Substitutions in a minibinder against a NETI motif-containing protein

The target was a NETI motif-containing protein from Bacillaceae, or possibly one domain of it. Its site consisted mostly of strands, with some helix and loop residues, and combined hydrophobic side chains with many basic ones.

Target sequence: MFPVTIRRQRKYEAEQAIRDLEARGFELIYPLTELEHDGKEFKRDSYNRKIFVQNTHSSCWIAKLRKVD

Starting binder, 94 residues: SIAELAARLRRLQRQQDQLNQELDKMEKLLDQIGQFDEAAEPQPPQQPQPPSGPATTITLIIQLIRLDKQNEQLEREHVDAIEEYEKAKREQLR

Predicted starting complex, target first:
Amino acid sequence: MFPVTIRRQRKYEAEQAIRDLEARGFELIYPLTELEHDGKEFKRDSYNRKIFVQNTHSSCWIAKLRKVD
Amino acid sequence: SIAELAARLRRLQRQQDQLNQELDKMEKLLDQIGQFDEAAEPQPPQQPQPPSGPATTITLIIQLIRLDKQNEQLEREHVDAIEEYEKAKREQLR
Repeated sequence: MFPVTIRRQRKYEAEQAIRDLEARGFELIYPLTELEHDGKEFKRDSYNRKIFVQNTHSSCWIAKLRKVD
Repeated sequence: SIAELAARLRRLQRQQDQLNQELDKMEKLLDQIGQFDEAAEPQPPQQPQPPSGPATTITLIIQLIRLDKQNEQLEREHVDAIEEYEKAKREQLR
């Protein structure tokens, strides 16, 4: 009927929100899915030269649920 | 009324969609700031260097935290409204 979207930065936080809603009579209609963003991090040294630091990874976890009835 | 509750749910759903889009934009902007700062076109300073780096990143992180908190509150309001709608609908059928 009317879905609600859960969005969290960490998987375990999204899983907890899903369990809380399932206890309130909601059911999962869109599986918990990771949306990923990958990039590269750079910094500048004391001579203003660009230095690669690491690959970066950012994500969020999204699920949709609806009230069962 | 059930119609008023349904209209409220549609508004909350739109608000949630908008807030999620803003969160996506902020996360992408944070990634781009890192890449932009390191990949910026080398130009001799013909004008004052625009501010960039940690201060700008910190500001955007604070905004992201605020949007995350707003999203969690909106999620709670949306869930409560769904429950209210379903309760009203069950009462109508009795």

The binder's first helix ran past target F2, T5, R7 and H37, and the following loop reached target F42. Its second helix covered target F2, V4, L21 and F26 and formed salt bridges with target R8 and R24. All structures and outcomes were computed from models of the interface, not measured. Each trial modified the running best, initially the starting binder, and was compared with it.

Trial 1 combined L9I and K28L in the first helix, where L9 rested against target F2 and K28 against target H37. The pair was annotated as affinity-neutral in the prediction. I9 still met F2, while L28 only grazed H37. New contacts from the binder's loop to target F42 and K43 brought no net gain.

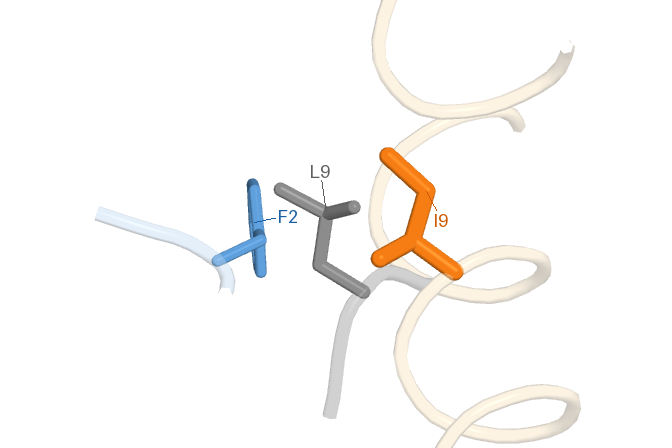
L9I beside target F2, with the old side chain gray, the new one orange and target residues blue. These views use one predicted model apiece and draw its polar contacts as dashes; only those that persist from model to model count as bonds in the text.

Trial 2 made Q35A in the loop, where the glutamine brushed target G39 and K40. Modeling suggested that the binder retained its affinity. A35 had no persistent contact, so the glutamine had probably contributed little.

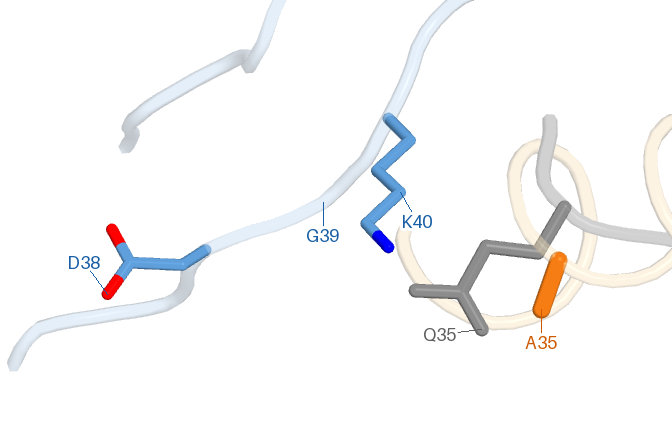
Q35A with target D38, G39 and K40.

Trial 3 paired N71E and E75D in the second helix. N71 lay at the edge of target R7, while E75 touched target I6, hydrogen-bonded to the R7 backbone and formed a salt bridge with R8. The modeled interface was far less stable, and the binder could not be placed reliably. Aspartate may have been too short to replace E75, although N71E could also have been responsible.

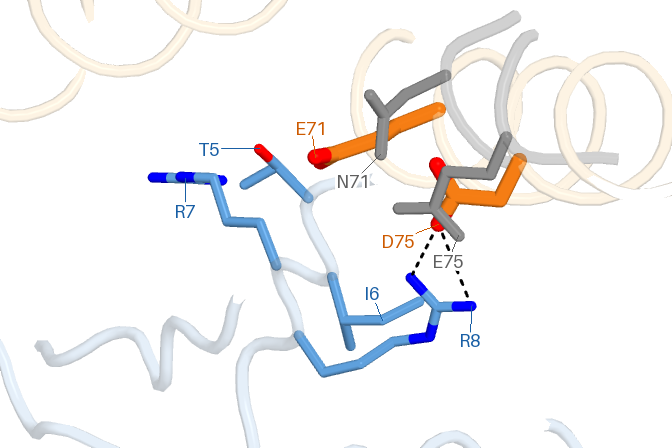
E75D and N71E with target T5, I6, R7 and R8.

Trial 4 introduced N20Q in the first helix and E38W in the loop. N20 had skimmed target T5 and R7, and E38 had leaned on target F42. Here predicted binding held steady. The longer Q20 reached R7 and hydrogen-bonded to it, but W38 found no lasting partner, so a gain and a loss may have canceled.

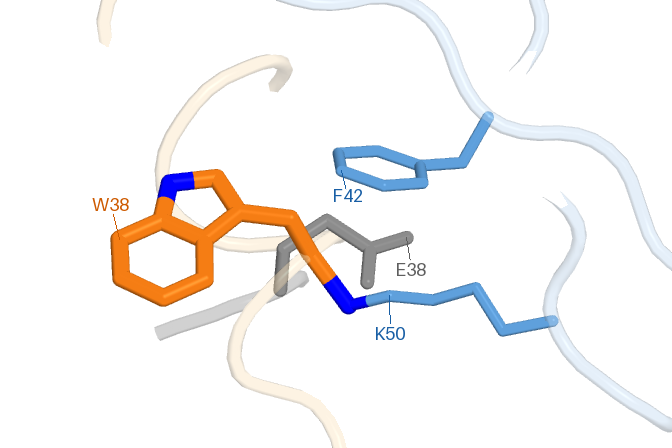
E38W with target F42 and K50, the old binder overlaid on the new pose.

Trial 5 combined Q16E with E75D. Q16 lay against target T5 and hydrogen-bonded to its backbone, while E75 engaged target I6, R7 and R8. Introduced together, the substitutions compromised predicted affinity. E16 preserved the glutamine's contacts. D75 kept the R8 salt bridge but lost I6 and the R7 backbone, and binder E86 left target K67. This suggested that position 75 needed glutamate's reach as well as its charge, though E75D was not tested alone.

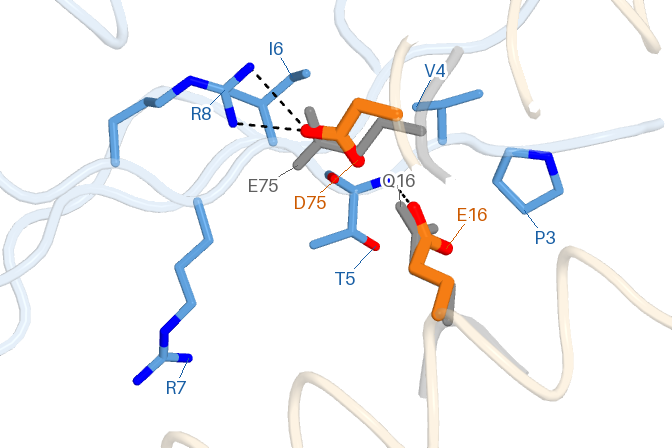
E75D and Q16E with target P3, V4, T5, I6, R7 and R8.

Trial 6 made K28I, replacing the lysine that lay against target H37. The substitution was predicted to be neutral for binding. Like leucine before it, isoleucine made only marginal contact with H37, implying that this interaction carried little weight.

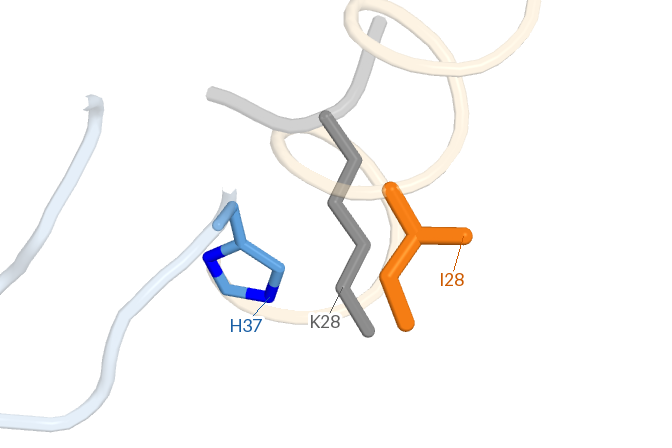
K28I with target H37.

Trial 7 paired N20D, at a position loosely adjoining target T5 and R7, with E38D, which shortened the side chain touching target F42. The computed annotation was affinity-neutral. D20 remained peripheral and formed no salt bridge with R7, while D38 gave up F42 and just reached target R44. The F42 contact again appeared dispensable.

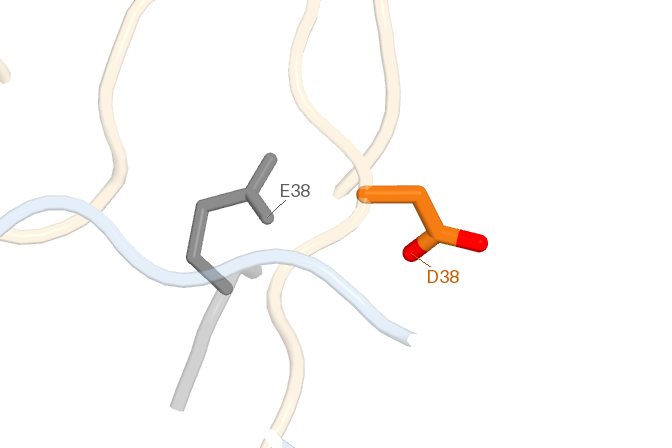
E38D, with the old binder overlaid on the new pose and no target residue close enough to draw.

Trial 8 introduced N20K and Q35K, replacing residues in light contact with target T5 and R7, and G39 and K40, respectively. Modeling suggested that the binder lost affinity. Neither lysine maintained a contact. Repulsion from the basic site was a possible cause, particularly for K20 near R7, but the two effects were not separated.

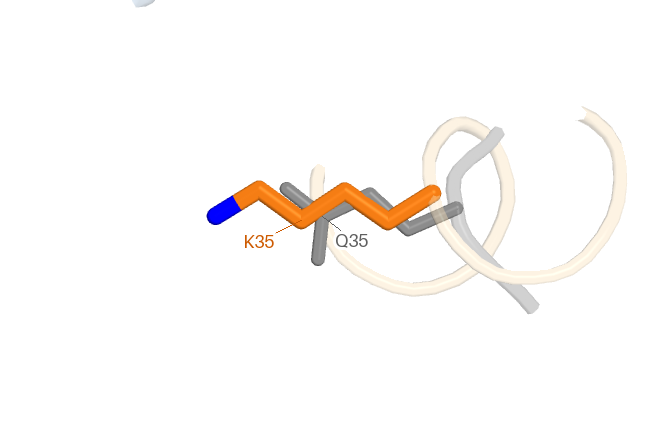
Q35K, with the old binder overlaid on the new pose and no target residue close enough to draw.

Trial 9 combined Q35R and E38A in the loop, where Q35 bordered target G39 and K40 and E38 met target F42. The modeled interface was about as stable as before. R35 grazed target D38, A38 settled against target K40, and binder E86 was no longer near the like charge of target D69. A positive charge at position 35 was therefore tolerable, at least in this pairing.

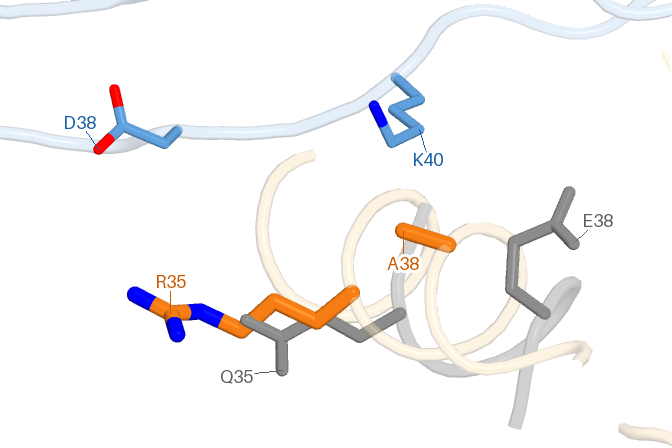
E38A and Q35R with target D38 and K40, the old binder overlaid on the new pose.

Trial 10 paired Q35R, beside target G39 and K40, with E83K in the second helix. E83 formed a salt bridge with target R24 and lay against target F26 and K67. Here predicted binding fell sharply, and no dependable binding arrangement emerged. Since Q35R had been tolerated in trial 9, the likelier cause was E83K, which would put a positive charge beside R24 and K67.

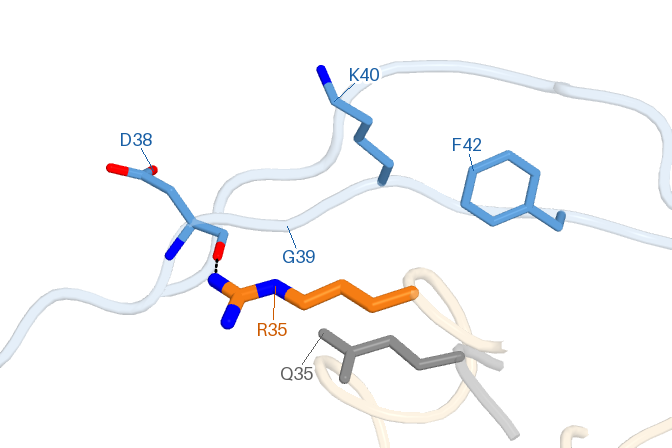
Q35R with target D38, G39, K40 and F42.

Trial 11 made E27H in the first helix and H78Y in the second. E27 had a salt bridge with target R7, and H78 touched target V4. Together the substitutions improved predicted affinity, and this design became the running best. The larger ring of Y78 spanned target F2, P3 and V4, and the residue hydrogen-bonded to the P3 backbone. H27 exchanged the salt bridge for contact with target H37, to which binder D31 now also hydrogen-bonded. Broader coverage of the hydrophobic patch plausibly helped, but neither substitution could be credited separately.

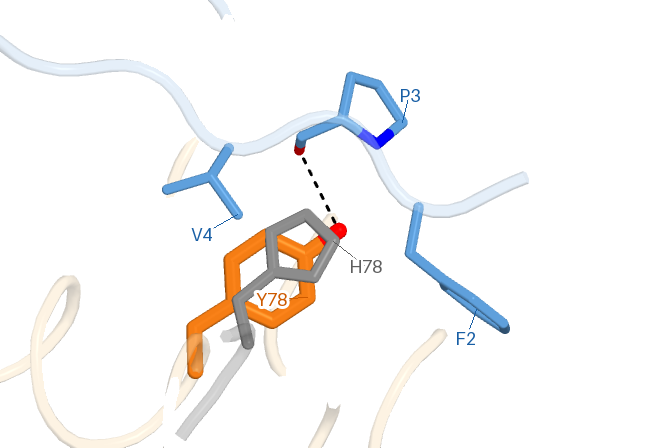
H78Y with target F2, P3 and V4.

Trial 12 combined D31L and E72W. D31, late in the first helix, touched and hydrogen-bonded to target H37, while E72 in the second helix lay along target R8. The pair was predicted to be neutral for binding. L31 lost the hydrogen bond but contacted H37 and S58, and W72 stayed against R8. Binder K28 gained contact with target H37 as binder E38 lost target K40, so the changes may have balanced.

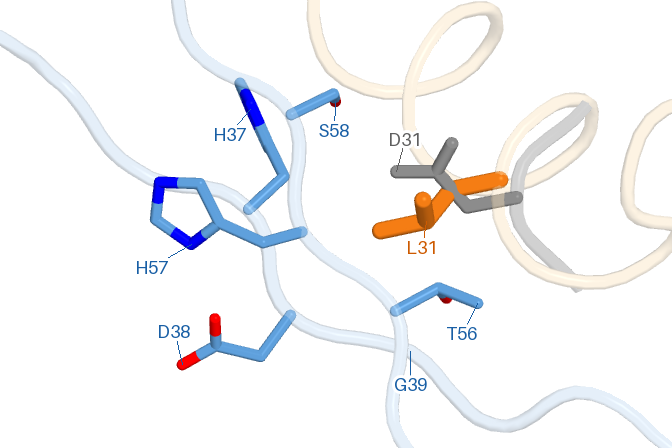
D31L with target H37, D38, G39, T56, H57 and S58, the old binder overlaid on the new pose.

Trial 13 made L23M in the first helix, where the leucine lay against target R7. Its predicted effect was annotated as affinity-neutral. M23 kept that contact, although binder E72 lost target R8. Either nonpolar side chain seemed able to accompany the arginine's aliphatic stem.

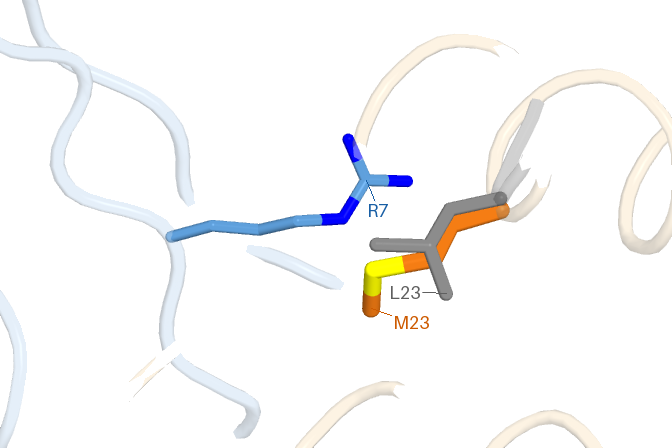
L23M with target R7.

Trial 14 applied L9I alone, altering the first-helix contact with target F2. Modeling suggested a loss of affinity. I9 still touched F2, but binder Y78 no longer did. Binder Q16 also lost its packing against target T5, and binder E38 left target K40. The branch near isoleucine's backbone may have disturbed the fit around Y78, which was absent when L9I was tolerated alongside K28L in trial 1.

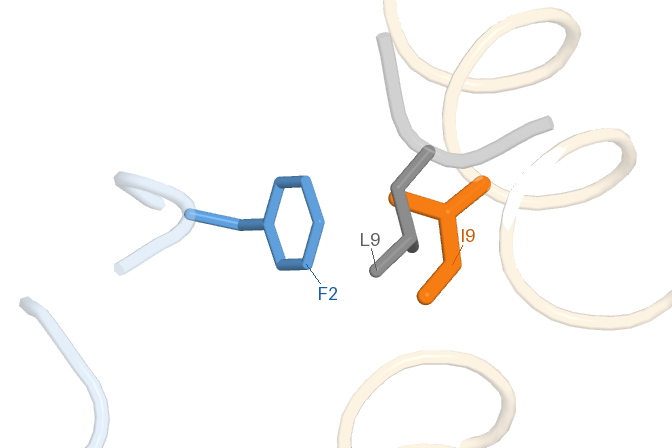
L9I with target F2.

Trial 15 made D31V, replacing the aspartate that touched and hydrogen-bonded to target H37. The modeled interface was more stable, and this design became the running best. V31 nestled among target H37, D38, G39, H57 and S58, with backbone hydrogen bonds to K40 and T56. Binder I33 paired its backbone with target K40 and touched E41, and binder K28 met target H37. These gains apparently outweighed the contacts lost by binder D37 and E38. Compact valine, which favors extended backbones, may have let this segment pair with the target strand in a way that aspartate and leucine had not.

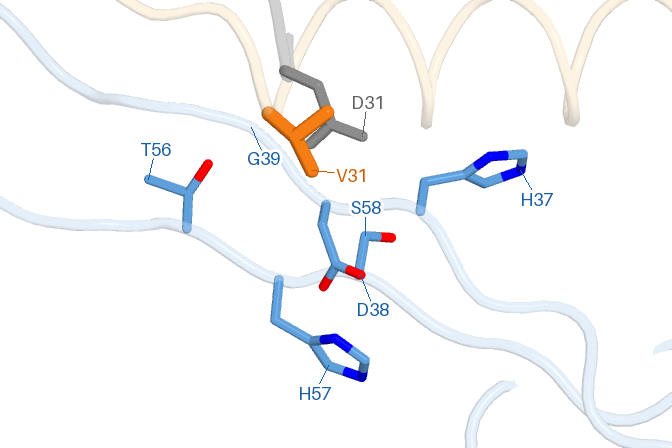
D31V with target H37, D38, G39, T56, H57 and S58, the old binder overlaid on the new pose.

Trial 16 paired K28A, at the contact with target H37, with E86H, at the second helix's contact with target K67. Here computed binding stayed level. A28 scarcely reached H37, H86 remained against K67, and binder E72 lost target R8. Neither original charge appeared essential.

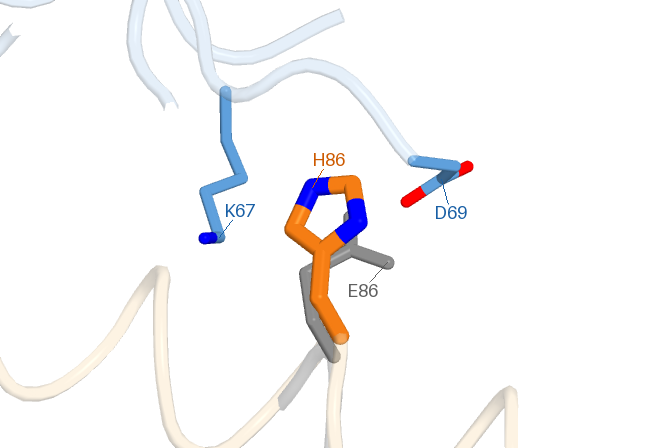
E86H with target K67 and D69.

Trial 17 combined I65D and E86H in the second helix. I65 had no consistent target contact, and E86 adjoined target K67. With both introduced, predicted affinity was conserved. D65 likewise found no partner, probably lying outside the interface, while H86 touched target K67 and D69 without evident benefit.

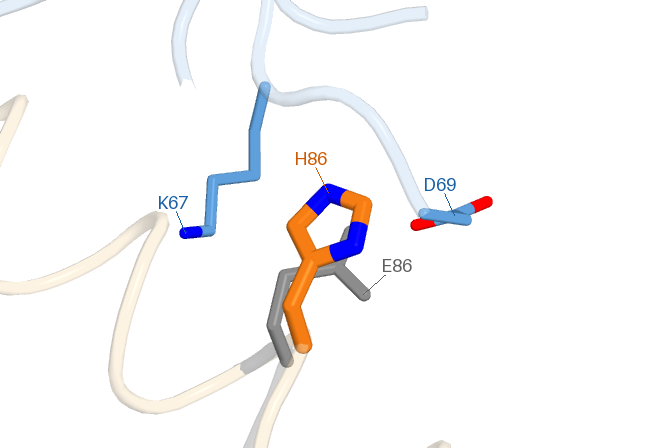
E86H with target K67 and D69.

The best design overall came from trial 15. It carried E27H, D31V and H78Y, had a confidently modeled interface, and was predicted to bind far better than the starting binder.

Final sequence: SIAELAARLRRLQRQQDQLNQELDKMHKLLVQIGQFDEAAEPQPPQQPQPPSGPATTITLIIQLIRLDKQNEQLEREYVDAIEEYEKAKREQLR

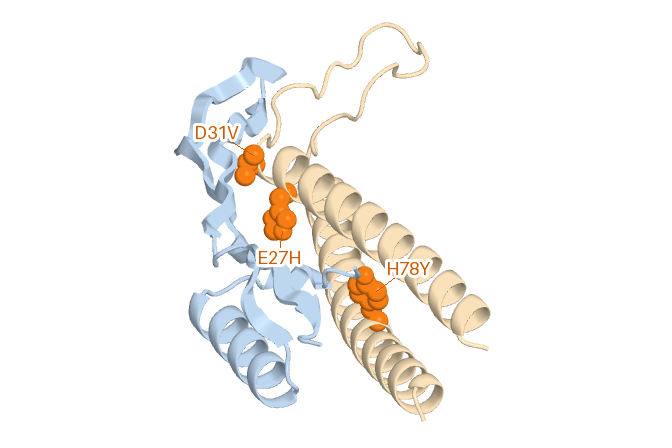
The final complex, with the target pale blue, the binder pale orange and side chains that differ from the start shown as orange spheres.

The predictions favored hydrophobic and aromatic coverage of target F2, V4, L21 and F26, supplied by binder L9, Y78, V79, I82 and Y85. Tyrosine at position 78 was favored together with H27, which hydrogen-bonded to target S58 in the final model. The clearest individual gain came from a small, branched valine at position 31, accompanied by backbone pairing of binder V31 and I33 with target K40 and F42. Acidic side chains met the target's arginines, with binder E75 at R8 and binder D80 and E83 at R24.

Binder positions 23, 28, 38, 65, 72 and 86 tolerated the alternatives tried. The predictions argued against isoleucine at position 9 once H27 and Y78 were present. On evidence from paired substitutions only, they also disfavored shortening E75, reversing the charge of E83, and placing lysines at both 20 and 35.